The binder, a nanobody, covers a helical stretch and the neighboring loops and strands of an Activator of Hsp90 ATPase 1 family protein from Actinomycetes. All structures and outcomes here come from computation, with nothing measured experimentally.

Target: MSATPGLTKDAGWELGVRRTVPVPLDAVWDYLLGDGLALWLGAAELGTRKGDAYVTGQGVRGELRSRTERVRVRLTWRPPDSTHDSTLQITVSPAATGTTIGIHQERLASAFERELMLAHWREVAERIAVALSPG

Starting nanobody: QVQLVESGGGLVQAEGSLRLSCLVSGDTSGVEELGWYRQAPGKQREFVARILYGIFPKYADSVRGRFTISKDNSKKTLYLQMGSLQPEDTAVYYCRLEKETDYWGQGTQVTVSS

Modelled complex:
Amino acid sequence: MSATPGLTKDAGWELGVRRTVPVPLDAVWDYLLGDGLALWLGAAELGTRKGDAYVTGQGVRGELRSRTERVRVRLTWRPPDSTHDSTLQITVSPAATGTTIGIHQERLASAFERELMLAHWREVAERIAVALSPG
Amino acid sequence: QVQLVESGGGLVQAEGSLRLSCLVSGDTSGVEELGWYRQAPGKQREFVARILYGIFPKYADSVRGRFTISKDNSKKTLYLQMGSLQPEDTAVYYCRLEKETDYWGQGTQVTVSS
């Protein structure tokens, strides 16, 4: 047992949340970068180029690090009360029953922050799945 | 250390509104989750609402749509706006901060009459 779960020496504390939804990948991606942006990031215009800054209506700020259409988006992420930046990544990938959405966050400051963020992103993933449900 | 002081409770008629305040003092920098809990007579303390980083709220099902949690960072104050109040909302309401250790206020009484 040589590693603490969620901690790496290069990325600090990190987490991952995955949720598979019975929705085609293109539809999931279009939602996440369209109407669904408000659910996981906040109301903002998110650019397409590395270094494009964003500020959400709730005061989350950061910069786009990379965006590969229908694959992943990475951005720095700093909410109003935080004293540090973290890095957030959203991915989509094919699954047997639809599409797997991945939420990864790194550069968390502590195990305590990781626990809070893990609960938060699990709730967000659930809300995304509900919003994508047919019906 | 952290101190939490609630205020704004009182007696209100059913369908009425109240705004609770929780003044937060001490070291509140960094990661924190602020929330409201309540305890009715003869019942266990229950979750009402919480807010993470001052911008990510969550609500108990029983209050969703009627209550709004918010934080004013300049005043170091957590709010709970309670609307459409019903007699079953009668309880002592507690402010909670979870930072590494739980901190609780002393509570403020809300009484809803029919």
């Amino acid at each position: 047992m040589s590693a603490t779960p969620g901690l790496t020496k290069d990325a600090g504390w990190e987490l991952g949340v995955r949720r598979t939804v019975p929705v085609p990948l293109d539809a999931v991606w279009d939602y996440l970068l369209g109407d669904g942006l408000a659910l996981w990031l906040g109301a903002a215009e998110l650019g397409t180029r590395k270094g494009d800054a964003y500020v959400t209506g709730q005061g989350v700020r950061g910069e786009l690090r990379s965006r590969t259409e229908r694959v992943r988006v990475r951005l720095t992420w700093r909410p109003p009360d935080s004293t540090h930046d973290s890095t957030l990544q959203i991915t989509v990938s094919p699954a047997a029953t639809g599409t797997t959405i991945g939420i990864h966050q790194e550069r968390l400051a502590s195990a305590f922050e990781r626990e809070l963020m893990l609960a938060h992103w699990r709730e967000v993933a659930e809300r995304i799945a509900v919003a994508l449900s047919p019906g | 250390q952290v101190q939490l002081v609630e205020s704004g409770g009182g007696l209100v008629q059913a369908e009425g509104s109240l705004r609770l305040s929780c003044l937060v003092s001490g070291d509140t920098s960094g990661v924190e989750e602020l929330g409201w809990y309540r305890q009715a007579p003869g019942k266990q303390r229950e979750f009402v609402a919480r807010i993470l980083y001052g911008i990510f709220p969550k609500y108990a099902d029983s209050v969703r749509g009627r209550f709004t949690i918010s934080k004013d960072n300049s005043k170091k104050t957590l709010y709970l706006q309670m609307g459409s109040l019903q007699p079953e909302d009668t309880a002592v309401y507690y402010c909670r901060l979870e930072k590494e250790t739980d901190y609780w206020g002393q509570g403020t009484q809300v009484t809803v009459s029919s």

Numbering runs sequentially along each chain, not by an antibody scheme. At the start, binder CDR2 sets Y53 against target W77, P79, S82 and M117, with L52, I55 and F56 bound alongside. Binder V31 in CDR1 meets target E113, while E98 and E100 in CDR3 rest on target F112. Binder R50 and K58 form salt bridges with target E123, and framework residues K71 and N73 engage target D81.

Trial 1, V31N+Y53N+P57I, is strongly disfavored by the calculation relative to the starting design, the first incumbent. The variant cannot be placed reliably, so its contacts are unknown. Asparagine probably cannot fill the space occupied by the binder's Y53 ring, although no substitution is isolated.

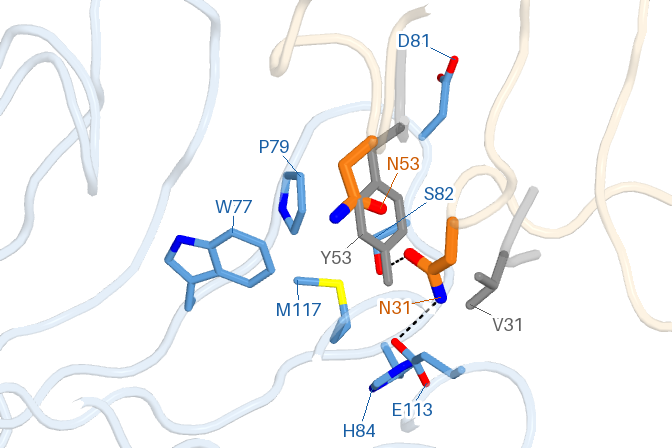
Y53N and V31N near target W77, P79, E113 and M117, with old side chains gray, new ones orange and target residues blue. Only one of the repeated predictions is pictured each time, with dashes for its possible hydrogen bonds; only those that persist from model to model count as bonds in the text.

Trial 2, G30R+L52I+I55T, is predicted to bind far worse, and again no dependable pose emerges. In the incumbent, binder L52 lies against target L116 and H120, and I55 against target Q58 and P80. Reshaping one side chain and making the other polar may spoil that fit.

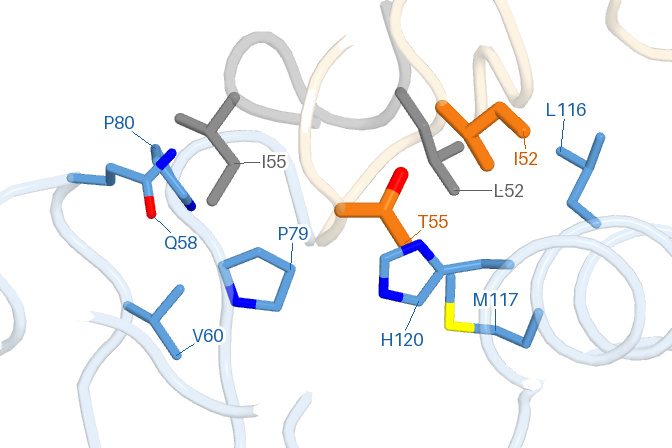
I55T and L52I, laid onto the earlier design's pose, near target Q58, P80, L116 and H120.

Trial 3, V31Y+E32N, leaves predicted binding about the same, and the incumbent stays. Binder position 31 trades target E113 for packing and a hydrogen bond with D81, while N32 reaches target F112. Binder N73 loses its own bond to D81, so gains and losses may cancel.

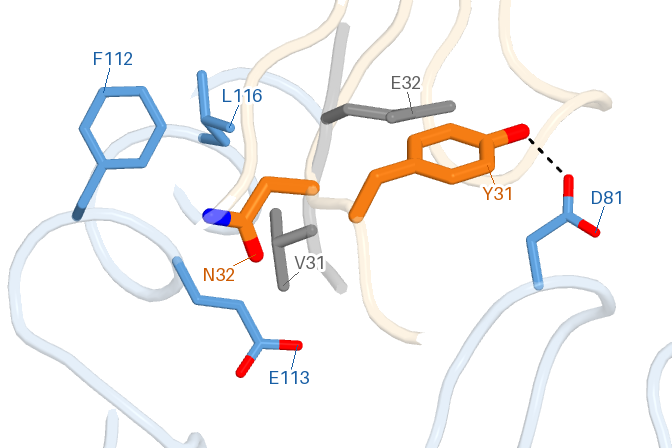
E32N and V31Y beside target D81, F112, E113 and L116.

In trial 4, Y53R+I55F+F56S is predicted to weaken binding greatly. No trustworthy arrangement is found. The aromatic rings that lay on target W77 give way to a charged side chain and a small polar one, plausibly dismantling a hydrophobic cluster.

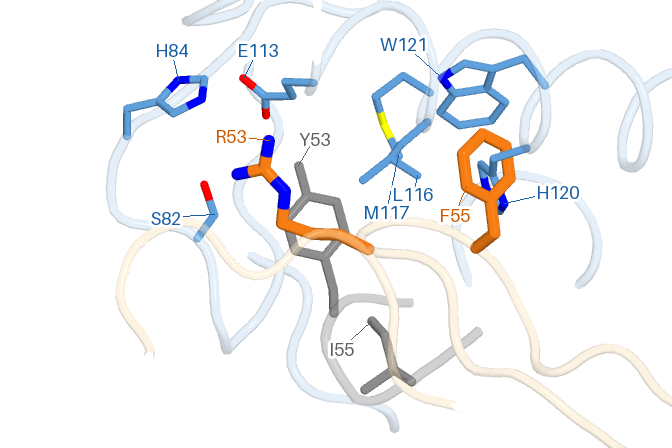
I55F and Y53R, superimposed on the earlier design's pose, near target E113, M117, H120 and W121.

The calculation strongly favors trial 5, S29Y+V31Y+E98Y, which becomes the incumbent. Binder Y29 reaches target F112, where serine had no stable partner. Y31 extends from target E113 across A109 and F112 and hydrogen-bonds to S110. Y98 keeps target F112, adds E115 and L116, and hydrogen-bonds to E115. The broad rings likely bury more of the helix's nonpolar surface, though the credit cannot be divided.

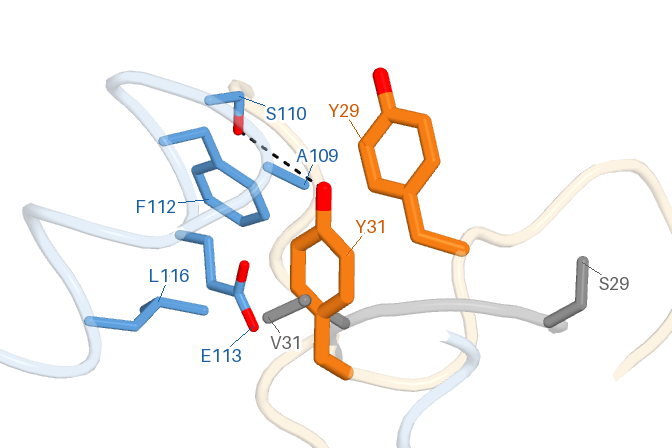
V31Y and S29Y with target A109, S110, F112 and E113.

Trial 6, Y53F+T101G, is predicted to bind worse than this new incumbent. Without its hydroxyl, binder residue 53 loses the hydrogen bond to target E113, and it also leaves W77, D81 and S82. Binder Y29 and Y31 come off target F112. Position 101 has no lasting contact in either form.

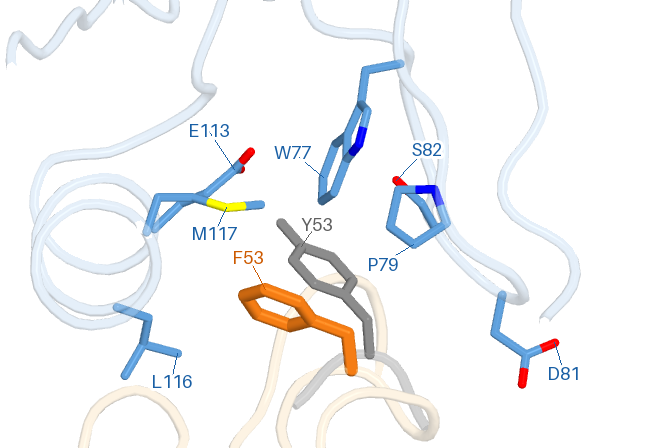
Y53F among target W77, P79, E113 and M117.

Trial 7, Y53F+I55V+P57I, is heavily disfavored by the calculation. Binder F53 again lacks the contact with target W77 and the bond to E113. V55 reaches target V60 but gives up a backbone hydrogen bond to Q58, and I57 finds no steady partner. CDR1 also releases target S110 and F112, suggesting that the disturbance spreads beyond CDR2.

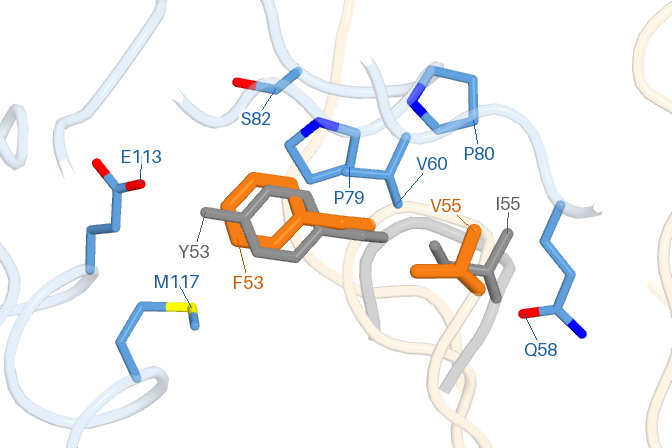
Y53F and I55V near target Q58, V60, P79 and M117.

Much weaker binding is also predicted for trial 8, E32N+Y53F+I55V. Binder N32 only grazes target L116, and the losses at target W77, E113, Q58 and F112 recur. A new backbone hydrogen bond between binder G30 and target D81 apparently cannot compensate.

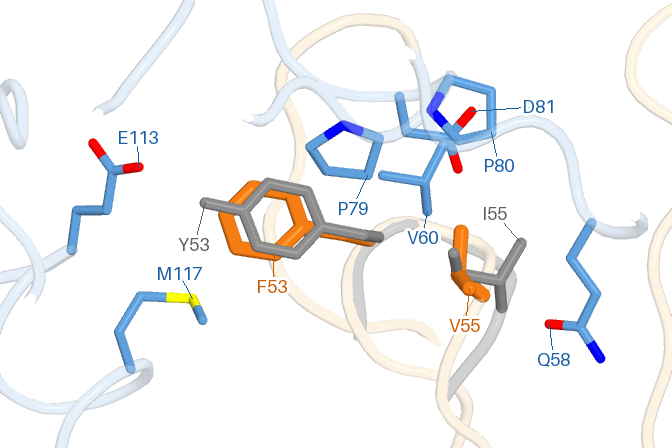
Y53F and I55V with target Q58, P80, D81 and E113.

Trial 9, Y29V+Y53H+F56L, is predicted to bind far worse. Binder H53 preserves the hydrogen bond to target E113, and L56 still meets target W77 and H120. However, binder V29 and Y31 leave the helix for target T83 and D81, respectively. Smaller side chains and reduced helix coverage may both contribute.

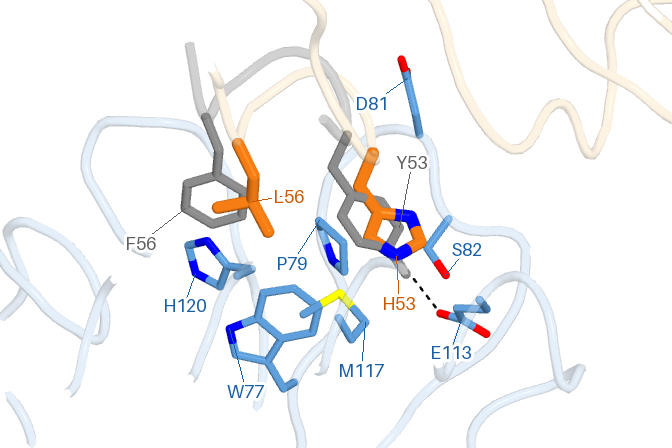
Y53H and F56L near target W77, P79, E113 and H120.

Trial 10, Y53F+G54S, is predicted to strengthen binding and is carried forward. Binder F53 loses the bond to target E113 but this time retains W77, P79, D81, S82 and M117. S54 hydrogen-bonds to target D81, as glycine's backbone did, and binder G30 adds a backbone bond there. Y31 moves from target S110 and F112 to H84 and L108. Since Y53F fared poorly with other partners, serine may help keep the ring seated.

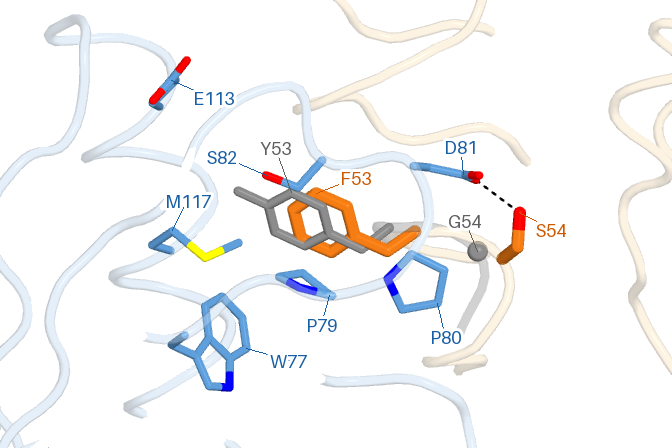
Y53F and G54S beside target W77, P79, D81 and S82.

The calculation strongly disfavors trial 11, Y29S+P57T+E100G. Binder S29 only brushes target D81, where tyrosine had settled, and G100 loses target F112. The pose shifts, and binder Y31 leaves target H84, L108 and E113. The larger side chains at 29 and 100 may have braced the interface.

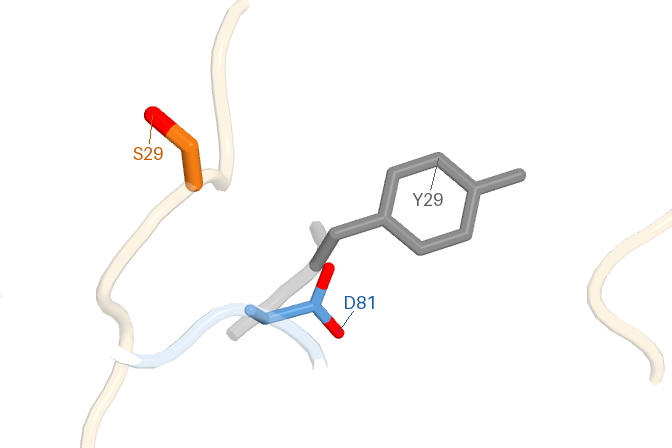
Y29S beside target D81, with the old binder laid onto the new pose.

Trial 12, Y31N+Y98E+K99Y, is predicted to weaken binding sharply. Binder N31 hydrogen-bonds to target T83 but abandons H84, L108, E113 and M117. E98 keeps only target F112, and its charge may be unwelcome near E115. New contact between binder Y99 and F112 does not appear to offset the lost rings.

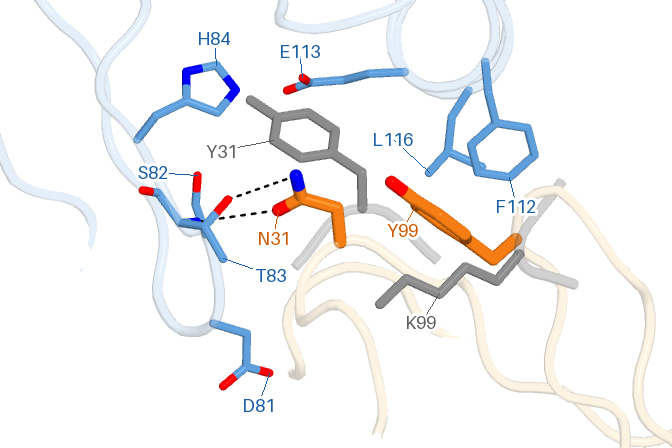
Y31N and K99Y near target T83, H84, F112 and E113.

With E32N+I55V, trial 13 is essentially level in the calculation, so the incumbent remains. Binder residue 32 skims target L116 either way. V55 still rests on target Q58 and P80, so losing the backbone bond to Q58 seems to cost little here.

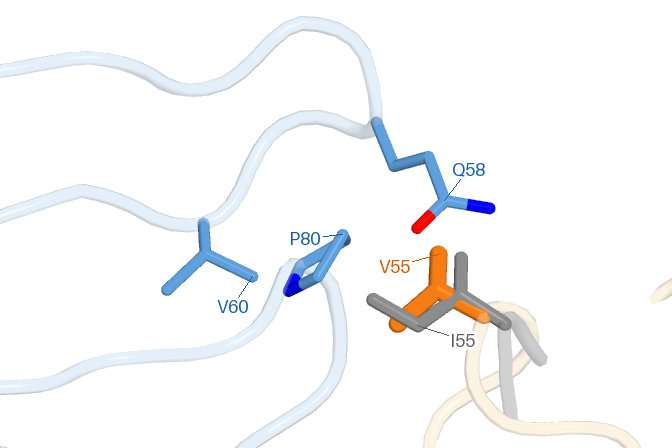
I55V with target Q58, V60 and P80.

Trial 14, E32N+P57I+Y98W, is predicted to bind better and takes over as incumbent. Binder W98 covers target F112, E115 and L116 without tyrosine's hydrogen bond. N32 and I57 make only glancing contact with target L116 and R127, respectively, while binder Y31 and L52 gain contact with L116. The larger ring plausibly suits this nonpolar patch, but its effect is not isolated.

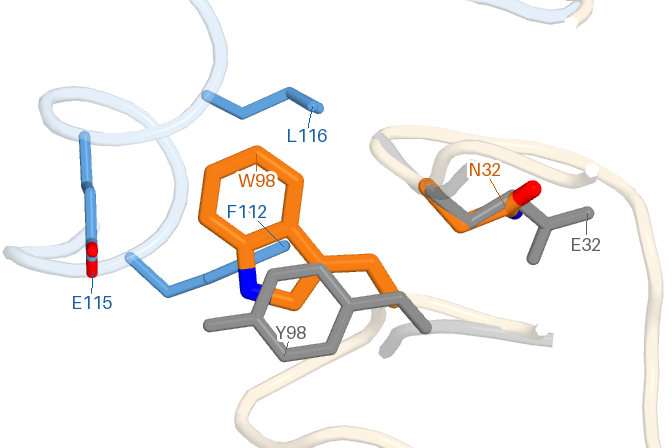
Y98W and E32N beside target F112, E115 and L116.

Trial 15, Y31W+E33D+E100L, is strongly disfavored by the calculation and is not kept. With no reliable pose, contacts cannot explain the result. Tryptophan may be too bulky for the space binder Y31 occupies among target H84, E113, L116 and M117, but the other substitutions could equally be responsible.

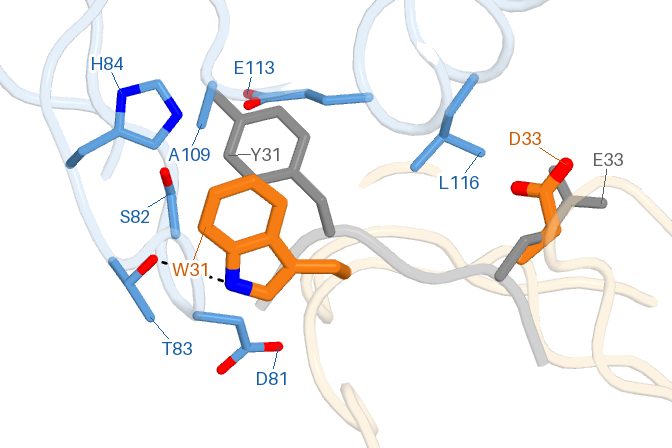
Y31W and E33D near target D81, H84, E113 and L116.

The best design overall comes from trial 14 and is predicted to bind far better than the start, with a confidently modelled interface. It carries S29Y+V31Y+E32N+Y53F+G54S+P57I+E98W.

Final nanobody: QVQLVESGGGLVQAEGSLRLSCLVSGDTYGYNELGWYRQAPGKQREFVARILFSIFIKYADSVRGRFTISKDNSKKTLYLQMGSLQPEDTAVYYCRLWKETDYWGQGTQVTVSS

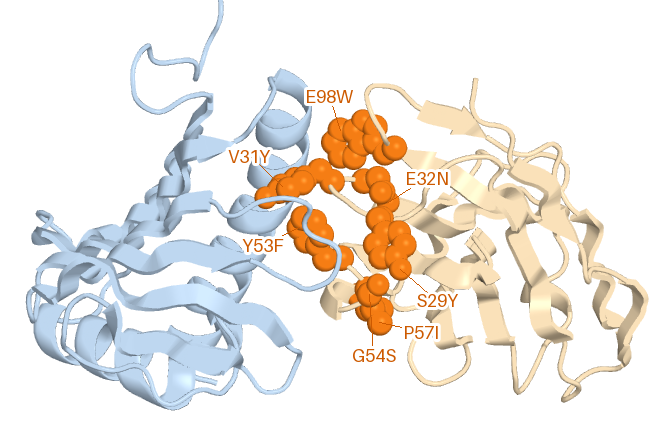
The whole final complex, with the target pale blue, the binder pale orange and side chains that differ from the start as orange spheres.

Against this target, the predictions favor aromatic coverage bordered by polar contacts. On the helix, that means tyrosine at binder position 31, between target H84 and the E113–M117 stretch, and tyrosine or tryptophan at 98 over target F112, E115 and L116. In CDR2, they favor rings at 53 and 56 against target W77, flanked by aliphatic side chains at 52 and 55. Position 53 takes tyrosine, or phenylalanine when accompanied by S54.

The favored design also surrounds target D81 with binder Y29, the G30 backbone, S54, K71 and N73, and pairs target E123 with positively charged R50 and K58, although 50, 58, 71 and 73 are never varied. Because every trial combines substitutions, the cautions are inferences: avoid small or charged replacements for the interface rings, trimming 29 and 100 together, and changes that pull residue 53 away from target W77.